# Designing a minibinder against a CHRD domain-containing protein

The starting design is a 69-residue minibinder with three helices. It sits against its target, a CHRD domain-containing protein, mainly through helix 1, the loop that follows, and helix 3.

Target sequence: MIALRKMNLAVVLWALASGVAFGDTVALKADLEPSSEVPPRVSHGHGMLNATFDTSTKSLQWTVTYEGLSGPATAAHFHGPAPVGQNAKVQVPIDKNALASPIKGSAALTEQQVTDLMAGQWYFNVHTAQNPMGEIRGQVLPAN

Starting binder: QAEPGPMTPDLMARMNDEIERQGVNPDEEGFTEFIASLDTNDKFTEADKATIAETLRKEVAELRALAAQ

Predicted structure:
């Protein structure tokens, strides 16, 4: 009992003394809706992105679920930087073999990508044959 | 001039790959420039170019209409 507590304390003191920054895991989400596309779409599609971002490793990990699309997903992307109501270029494309719900993946981000993501300037969307430039979209924001 | 056909899943995937590769901003200016770039893109047949241009010109028109509101 006492030895385990001493070992745990030494690990914590070592981390603080060495200047190692503990990474925060930031939870992010996006509600994917057709009305959030630019231009807005009319569809029964909807979805949700849940993601975690590790600030120390600059790694983003996501799970996206969706239902009610007009057909099979043909592409999905993170885009940025753009606020709600504007379009931006692809930042992270989703593997074409991973488009079925649930969409899962991870990516290491550049410093600029981290800056834009943490500023709420990224969005996620899912494309279909009927909506080649996107059917459902949501801004990626802190989960709260 | 070739007549546009339907946007097939294969053509759509190839169009999206090229948009991603070129880093095209999916706005009015980016799509207009991408359409113009097709003239020298030998990855697509003339019929494919017509189909892509028709698809993206509809997107541009909708973006223009939205901006005018």
């Amino acid at each position: 009992m006492i030895a385990l507590r001493k070992m745990n304390l030494a690990v914590v003191l070592w981390a603080l003394a060495s200047g190692v920054a503990f990474g925060d895991t930031v939870a992010l989400k996006a509600d994917l809706e057709p009305s959030s596309e630019v231009p807005p779409r009319v569809s029964h599609g909807h979805g949700m992105l849940n993601a975690t971002f590790d600030t120390s490793t600059k790694s983003l990990q996501w799970t996206v679920t969706y239902e009610g699309l007009s057909g099979p997903a043909t592409a999905a992307h993170f885009h940025g930087p753009a606020p709600v109501g504007q379009n931006a270029k692809v930042q992270v494309p989703i593997d074409k073999n991973a488009l079925a719900s649930p969409i899962k993946g991870s990516a290491a981000l550049t410093e600029q990508q981290v800056t834009d993501l943490m500023a709420g300037q990224w969005y996620f969307n899912v494309h279909t044959a009927q909506n080649p430039m996107g059917e459902i979209r949501g801004q990626v924001l802190p989960a709260n | 001039q070739a007549e546009p056909g339907p946007m097939t899943p294969d053509l759509m995937a190839r169009m999206n790959d090229e948009i991603e590769r070129q880093g095209v901003n999916p706005d009015e200016e980016g799509f207009t420039e991408f359409i113009a770039s097709l003239d020298t893109n030998d990855k697509f047949t003339e019929a494919d170019k017509a189909t892509i241009a028709e698809t993206l010109r509809k997107e541009v028109a909708e973006l223009r209409a939205l901006a005018a509101q």

Helix 1 reaches the target's strands at Thr74 and His77, while the binder's loop meets target Asn87, Ala88 and Lys89. Helix 3 lies along the target loop bearing Val38, Pro39 and Arg41, and every helix touches target Met133.

All structures here are predicted, and the changes in binding are computed from them rather than measured. Each candidate is compared with the parent, the best design so far. Mutations are always in the binder, and target residues are marked as such.

## Candidate 1: p.Met15Gln, p.Asn25Trp, p.Glu59Gln, p.Leu63Met

Q: Met15 in helix 1 touches target Met133, and loop residue Asn25 hydrogen-bonds to the backbone of target Lys89. In helix 3, Glu59 meets target Arg41 and Met133, and Leu63 covers target Val38 and Pro39. What happens when all four change?

A: Predicted affinity falls sharply, and no reliable binding arrangement emerges. Losing the Glu59 salt bridge while enlarging the loop residue may contribute, but the effects cannot be separated.

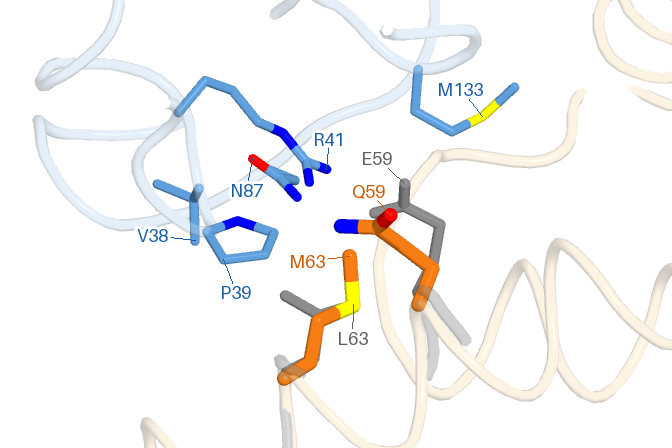
Mutations p.Glu59Gln and p.Leu63Met are overlaid on the parent's pose, old side chains gray and new ones orange, with target Val38, Pro39, Arg41 and Met133 in blue. Dashes in these pictures mark polar contacts in a single prediction; the discussion ignores those that don't recur across predictions.

## Candidate 2: p.Ile19Val, p.Gly23Trp

Q: Ile19 in helix 1 grazes target Met133, and loop residue Gly23 grazes target Lys89. How does shrinking one and enlarging the other fare?

A: The candidate comes out far behind in the prediction and cannot be placed with confidence. Such faint contacts explain little, though tryptophan may disfavor a turn that glycine allows.

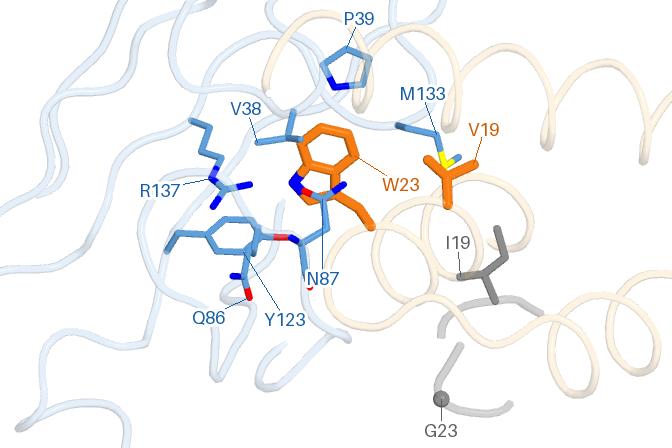
Mutations p.Gly23Trp and p.Ile19Val are overlaid on the parent's pose with target Gln86, Asn87 and Met133.

## Candidate 3: p.Asn25Thr, p.Leu63Val

Q: Asn25 bonds to the backbone of target Lys89, and Leu63 rests on target Val38 and Pro39. What do short, branched replacements do?

A: They are predicted to be deleterious. Thr25 touches target Ala88 without the hydrogen bond, and Val63 reaches only target Pro39. Reduced nonpolar coverage by helix 3 is a plausible cost.

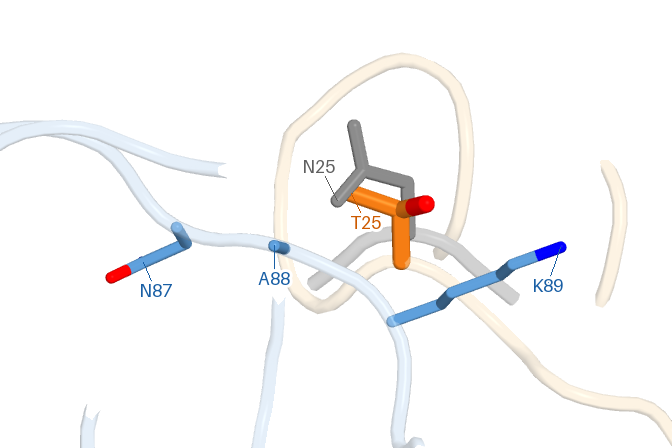
Mutation p.Asn25Thr is shown with target Asn87, Ala88 and Lys89.

## Candidate 4: p.Met12Gln, p.Glu20Arg, p.Val24Leu, p.Glu59Asp

Q: In helix 1, Met12 contacts target Thr74, Ala129 and Pro132, and Glu20 hydrogen-bonds to target His77. Loop residue Val24 brushes target Lys89, and Glu59 pairs with target Arg41. How does this set compare?

A: It is predicted to be severely damaging, leaving no dependable pose. One suspect is Arg20, which brings a long, positive side chain toward target His77 and Val90.

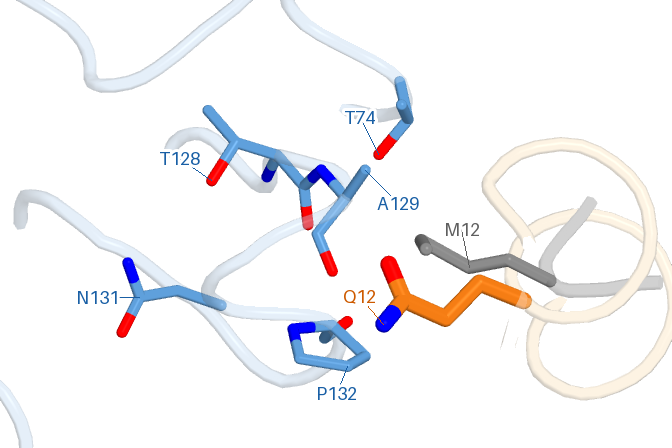
Mutation p.Met12Gln is overlaid on the parent's pose with target Thr74, Ala129 and Pro132.

## Candidate 5: p.Glu20Lys, p.Leu56Phe

Q: Glu20 meets target His77 and Val90, while Leu56 in helix 3 leans on target Met133. What follows from a charge reversal plus an aromatic ring?

A: Predicted affinity drops steeply, and the binder's placement is uncertain. A long cation at position 20 may again fit poorly, although Phe56 could share the blame.

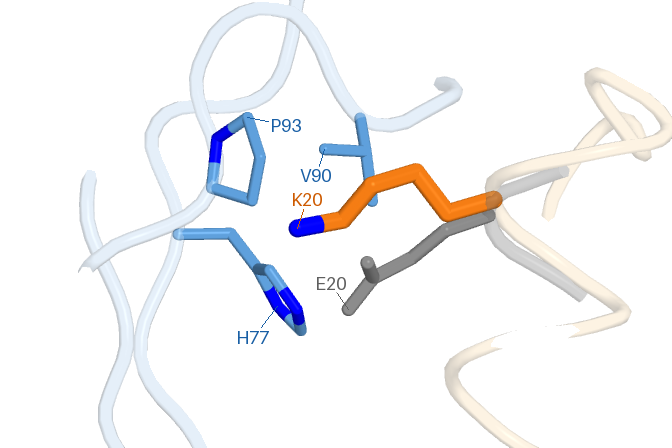
Mutation p.Glu20Lys is overlaid on the parent's pose with target His77, Val90 and Pro93.

## Candidate 6: p.Glu59Met

Q: Glu59 forms a salt bridge with target Arg41 and touches target Met133. What if it becomes nonpolar?

A: The mutation is predicted to be neutral, and the parent stays. Met59 lies against target Pro39 and Met133, perhaps offsetting the loss of the salt bridge and of Glu20's bond to target His77.

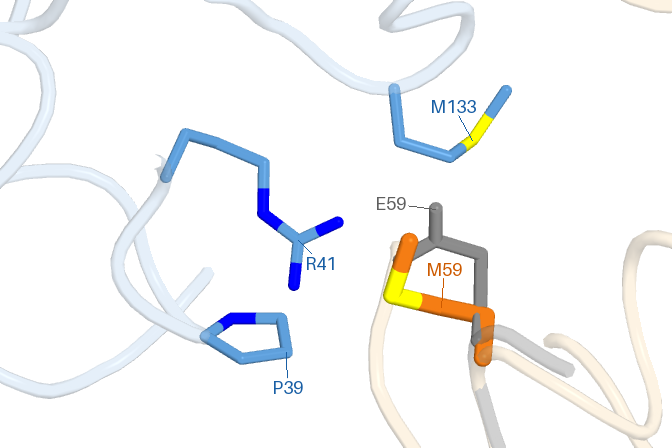
Mutation p.Glu59Met is shown with target Pro39, Arg41 and Met133.

## Candidate 7: p.Phe31Leu

Q: Phe31 in helix 2 rests against target Met133. How does a smaller hydrophobic residue do?

A: Predicted affinity rises, and this becomes the parent. Leu31 only grazes target Met133, while Asn25 gains a hydrogen bond to the backbone of target Asn87. Removing the ring may let the neighboring binder loop settle more favorably.

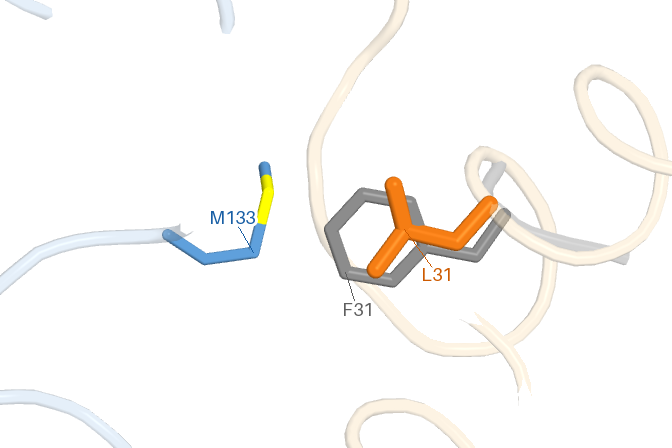
Mutation p.Phe31Leu is shown with target Met133.

## Candidate 8: p.Met12Ala, p.Asn16Leu

Q: Met12 covers target Thr74, Ala129 and Pro132, and Asn16, a helical turn away, touches target Ala75. What comes of trimming one and making the other nonpolar?

A: The pair is predicted to be strongly deleterious, with no trustworthy pose. Position 16 may need a small polar side chain, though this pair does not isolate it.

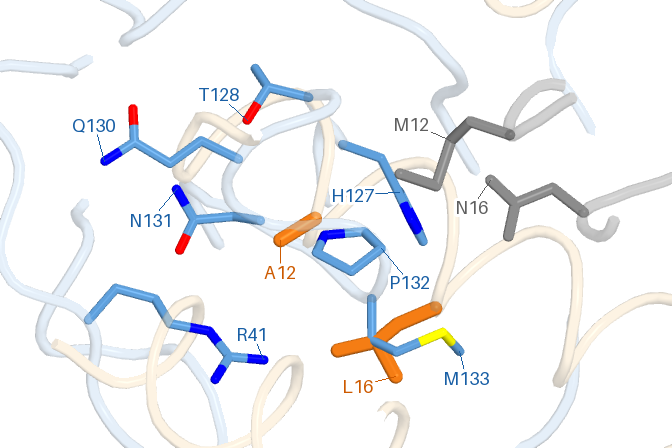
Mutations p.Met12Ala and p.Asn16Leu are overlaid on the parent's pose with target His127, Pro132 and Met133.

## Candidate 9: p.Glu20Ala, p.Gln22Leu

Q: Glu20 hydrogen-bonds to target His77 and touches target Val90, while Gln22, also in helix 1, has no stable target contact. What if both turn nonpolar?

A: The candidate comes out ahead in the prediction, and both mutations carry forward. Ala20 retains only target Val90, and Asp17 loses its salt bridge to target Lys96. However, Met12 gains target Thr128, and Asn16 bonds to the backbone of target Pro132. Helix 1 may seat better with less bulk at position 20, or be steadied by these helix-favoring residues.

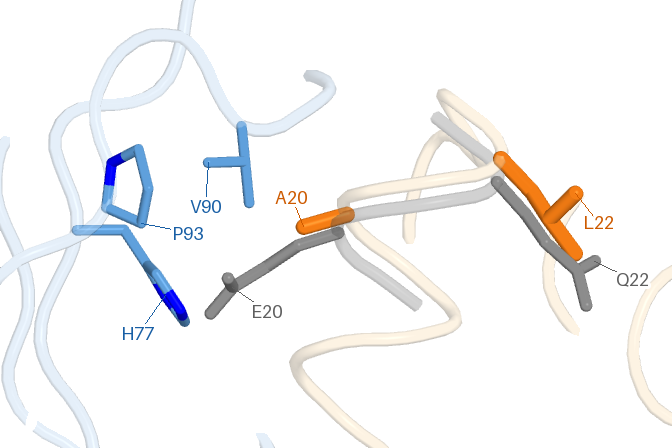
Mutations p.Glu20Ala and p.Gln22Leu are shown with target His77, Val90 and Pro93.

## Candidate 10: p.Asn25Gln, p.Glu62Gln, p.Leu63Met, p.Ala67Glu

Q: Asn25 engages target Asn87 and Ala88. In helix 3, Glu62 pairs with target Arg41, Leu63 covers target Val38 and Pro39, and Ala67 makes no lasting contact. How do these substitutions fare?

A: Predicted affinity falls a long way, and no convincing complex forms. Disturbing the loop and helix 3 together may be too much, but the cause is unresolved.

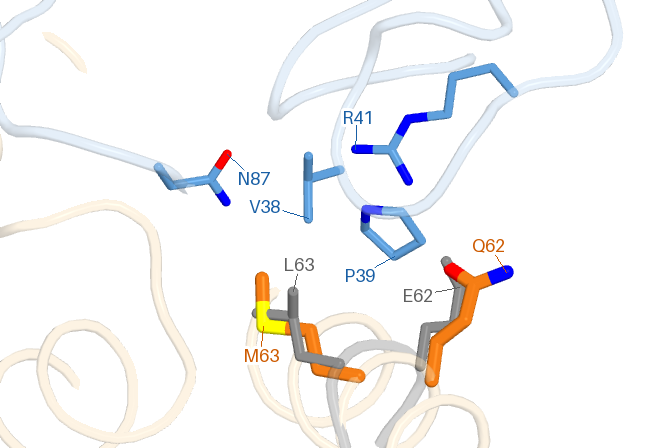
Mutations p.Leu63Met and p.Glu62Gln are overlaid on the parent's pose with target Val38, Pro39 and Arg41.

## Candidate 11: p.Met12Ala, p.Asn25Val, p.Glu59Asp, p.Leu66Trp

Q: Met12 touches target Thr74, Thr128, Ala129 and Pro132, and Asn25 bonds to target Asn87. Glu59 meets target Arg41 and Met133, and Leu66, late in helix 3, touches target Pro39. What is the combined effect?

A: It is predicted to be beneficial, and all four mutations enter the parent. Ala12 keeps target Thr74 and Ala129, while Pro9, Ala13 and Asn16 gain target Ala129, Thr74 and Ala75, respectively. Val25 rests on target Ala88, Asp59 keeps the salt bridge, and Trp66 spans target Pro39 and Pro40, although Thr55 leaves target Pro132. Closer seating of helix 1 and aromatic packing against proline could both help, but neither is tested alone.

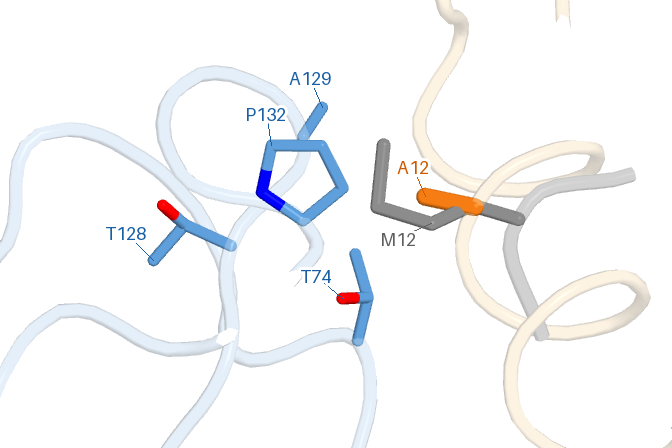
Mutation p.Met12Ala is shown with target Thr74, Thr128, Ala129 and Pro132.

## Candidate 12: p.Asn16Thr

Q: Asn16 now touches target Ala75 and hydrogen-bonds to target His127 and the backbone of target Pro132. What does threonine do here?

A: It is predicted to be tolerated, but is not adopted. Thr16 loses target His127 and keeps the rest, suggesting that a compact polar residue making the backbone bond suffices.

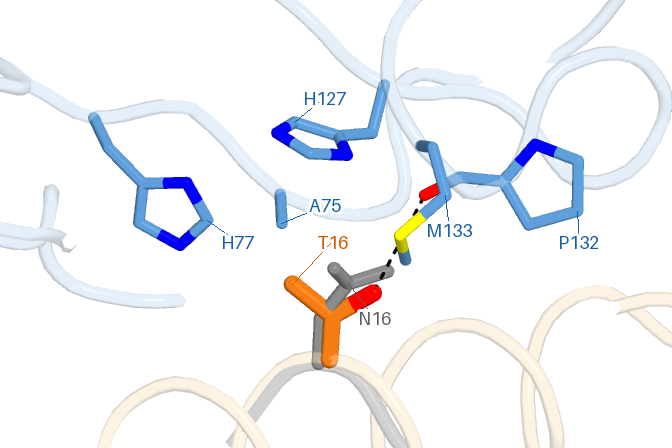
Mutation p.Asn16Thr is shown with target Ala75, His127 and Pro132.

## Candidate 13: p.Arg57Glu

Q: Arg57 in helix 3 has no persistent target contact. Does reversing its charge matter?

A: Predicted affinity is essentially unchanged, and the parent stays. Glu57 also lacks a stable partner on the target, which probably explains the indifference.

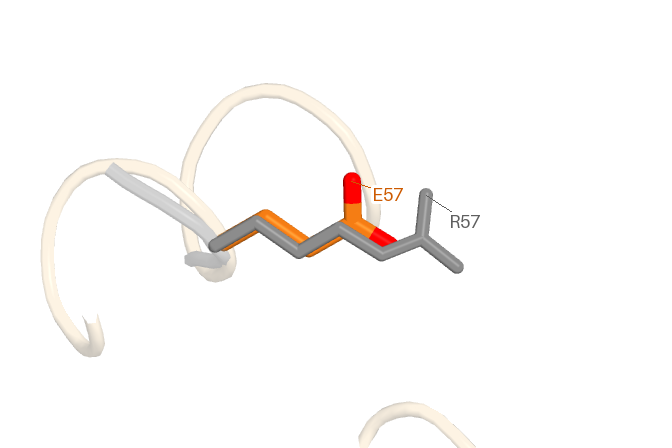
Mutation p.Arg57Glu is shown with no target residue near enough to draw.

## Candidate 14: p.Met7Phe, p.Leu56Phe

Q: Met7, in the loop before helix 1, brushes target Ala129 and Pro132, and Leu56 contacts target Met133. How do two phenylalanines compare?

A: They come out behind in the prediction. Both reach target Pro132, Phe56 keeps target Met133, and Asn16 gains target His77. Yet Ile19 loses target Met133 and Pro26 loses target Ala88, so the added bulk may displace packing elsewhere.

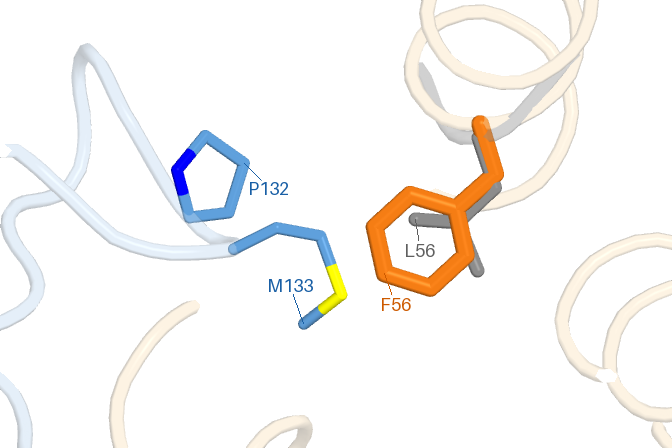
Mutation p.Leu56Phe is shown with target Pro132 and Met133.

## Candidate 15: p.Pro26Ala

Q: Loop residue Pro26 lies against target Asn87 and Ala88, its backbone hydrogen-bonding to the former. What happens without the ring?

A: The change is predicted to be neutral and is not kept. Ala26 loses the packing but preserves the backbone bond. New contacts may compensate: Val25 with target Asn87 and Lys89, and Met15 with target Pro132.

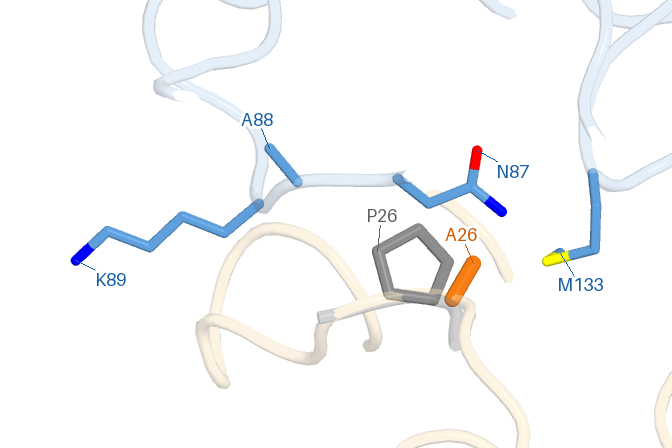
Mutation p.Pro26Ala is shown with target Asn87, Ala88 and Lys89.

## Candidate 16: p.Asn16Val, p.Ile19Tyr, p.Leu56Met, p.Glu62Asp

Q: Asn16 bonds to target His127 and Pro132, Ile19 and Leu56 contact target Met133, and Glu62 pairs with target Arg41. Where does changing them all lead?

A: The candidate lands far behind in the prediction, without a credible pose. Valine's side chain cannot hydrogen-bond, and tyrosine may crowd target Met133, so either could contribute.

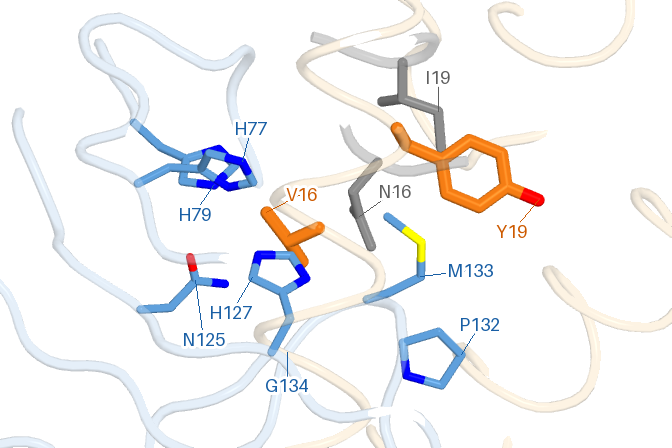
Mutations p.Asn16Val and p.Ile19Tyr are overlaid on the parent's pose with target His77, His127, Pro132 and Met133.

## Candidate 17: p.Pro9Ser, p.Asn16His, p.Pro26Glu, p.Leu31Phe

Q: Pro9 in helix 1 touches target Ala129, and Asn16 bonds to target His127 and Pro132. Pro26 meets target Asn87 and Ala88, and Leu31 now rests on target Met133. How does this combination do?

A: It is predicted to be highly damaging. Ser9 only skims the target, and His16 adds target His77 and Met133 but loses the bond to target His127. Glu26 keeps its backbone bond and shifts its packing to target His79, while Phe31 retains target Met133. Crowding is plausible, and Phe31 undoes an earlier predicted gain.

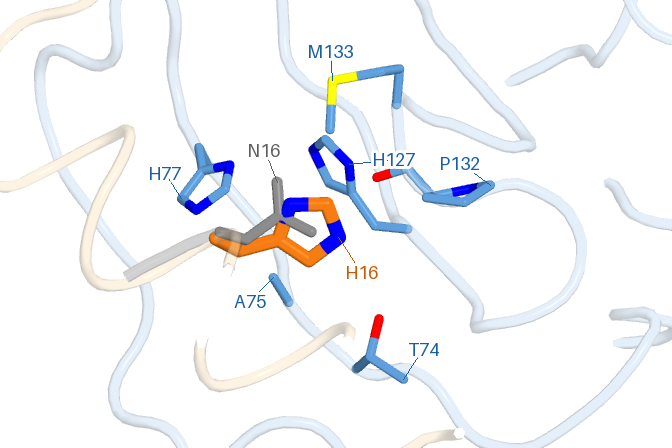
Mutation p.Asn16His is shown with target Ala75, His77, His127, Pro132 and Met133.

## Candidate 18: p.Ala13Gly, p.Asp27Ala, p.Leu31Pro, p.Glu62Lys

Q: Ala13 in helix 1 touches target Thr74, and loop residue Asp27 grazes target Asn87. Leu31 contacts target Met133, and Glu62 pairs with target Arg41. What results from replacing them?

A: Predicted affinity falls. Gly13 and Ala27 make only faint contact, Pro31 disengages, and Lys62 puts positive charge beside target Arg41. Amid shifts in packing elsewhere, Asn16 loses its bond to target His127. Charge repulsion and helices weakened by glycine and proline are likely contributors.

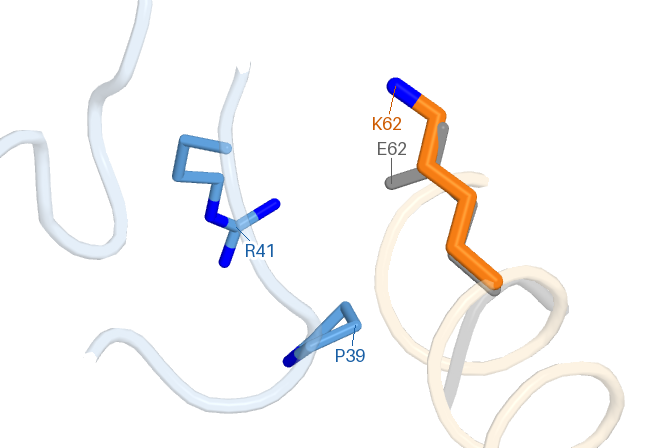
Mutation p.Glu62Lys is shown with target Pro39 and Arg41.

## Candidate 19: p.Glu62Gln, p.Leu63Met

Q: Glu62 forms a salt bridge with target Arg41, and Leu63 covers target Val38 and Pro39. How does this pair fare by itself?

A: It comes out level in the prediction, so the parent stays. Gln62 hydrogen-bonds to target Arg41, perhaps standing in for the salt bridge, and Met63 keeps target Pro39. Met7 and Met15 gain target Pro132, while Ala12 loses target Ala129. Candidate 10's drop therefore probably involves its other mutations or its different parent.

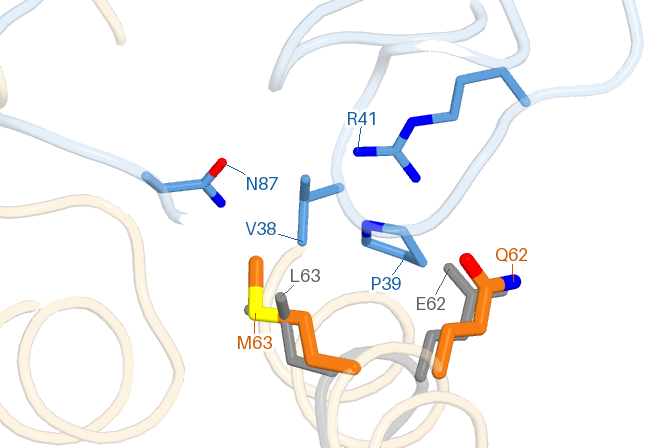
Mutations p.Leu63Met and p.Glu62Gln are shown with target Val38, Pro39 and Arg41.

## The final design

Candidate 11 is the best overall, far ahead of the start in the prediction and with a confidently modelled interface. It carries p.Met12Ala, p.Glu20Ala, p.Gln22Leu, p.Asn25Val, p.Phe31Leu, p.Glu59Asp and p.Leu66Trp.

Final binder: QAEPGPMTPDLAARMNDEIARLGVVPDEEGLTEFIASLDTNDKFTEADKATIAETLRKDVAELRAWAAQ

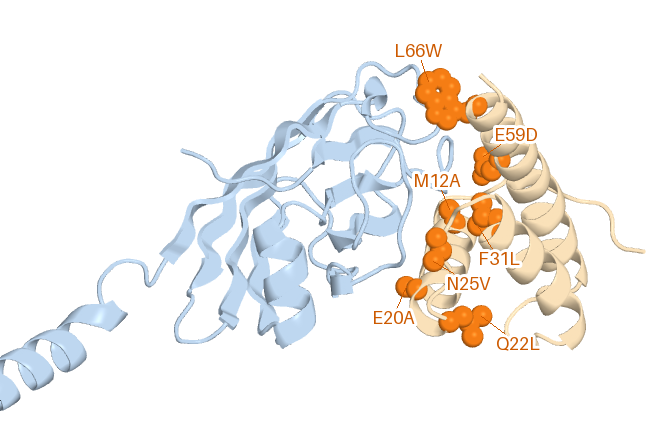
The final complex shows the target in pale blue and the binder in pale orange, with side chains that differ from the start as orange spheres.

## What this target wants

On helix 1, the predictions favor small side chains: Ala12 and Ala13 against target Thr74, and Ala20 against target Val90. Position 16 suits asparagine or threonine, compact residues that bond to the backbone of target Pro132. In the loop, Val25 covers target Ala88, and either proline or alanine at 26 supplies the backbone bond to target Asn87.

Around target Met133, they favor the aliphatic Ile19, Leu31 and Leu56. Helix 3 offers acids at 59 and 62 to target Arg41, although methionine at 59 or glutamine at 62 is tolerated while the other acid remains. Leu63 and Trp66 cover the target's nonpolar Val38, Pro39 and Pro40.

Only Leu31 shows a predicted gain in isolation, and the cautions all come from combined mutations. With that limit, the predictions argue against long cations at 20, nonpolar or bulky residues at 16, aromatic rings around target Met133, positive charge beside target Arg41, and new glycine or proline within the contacting helices.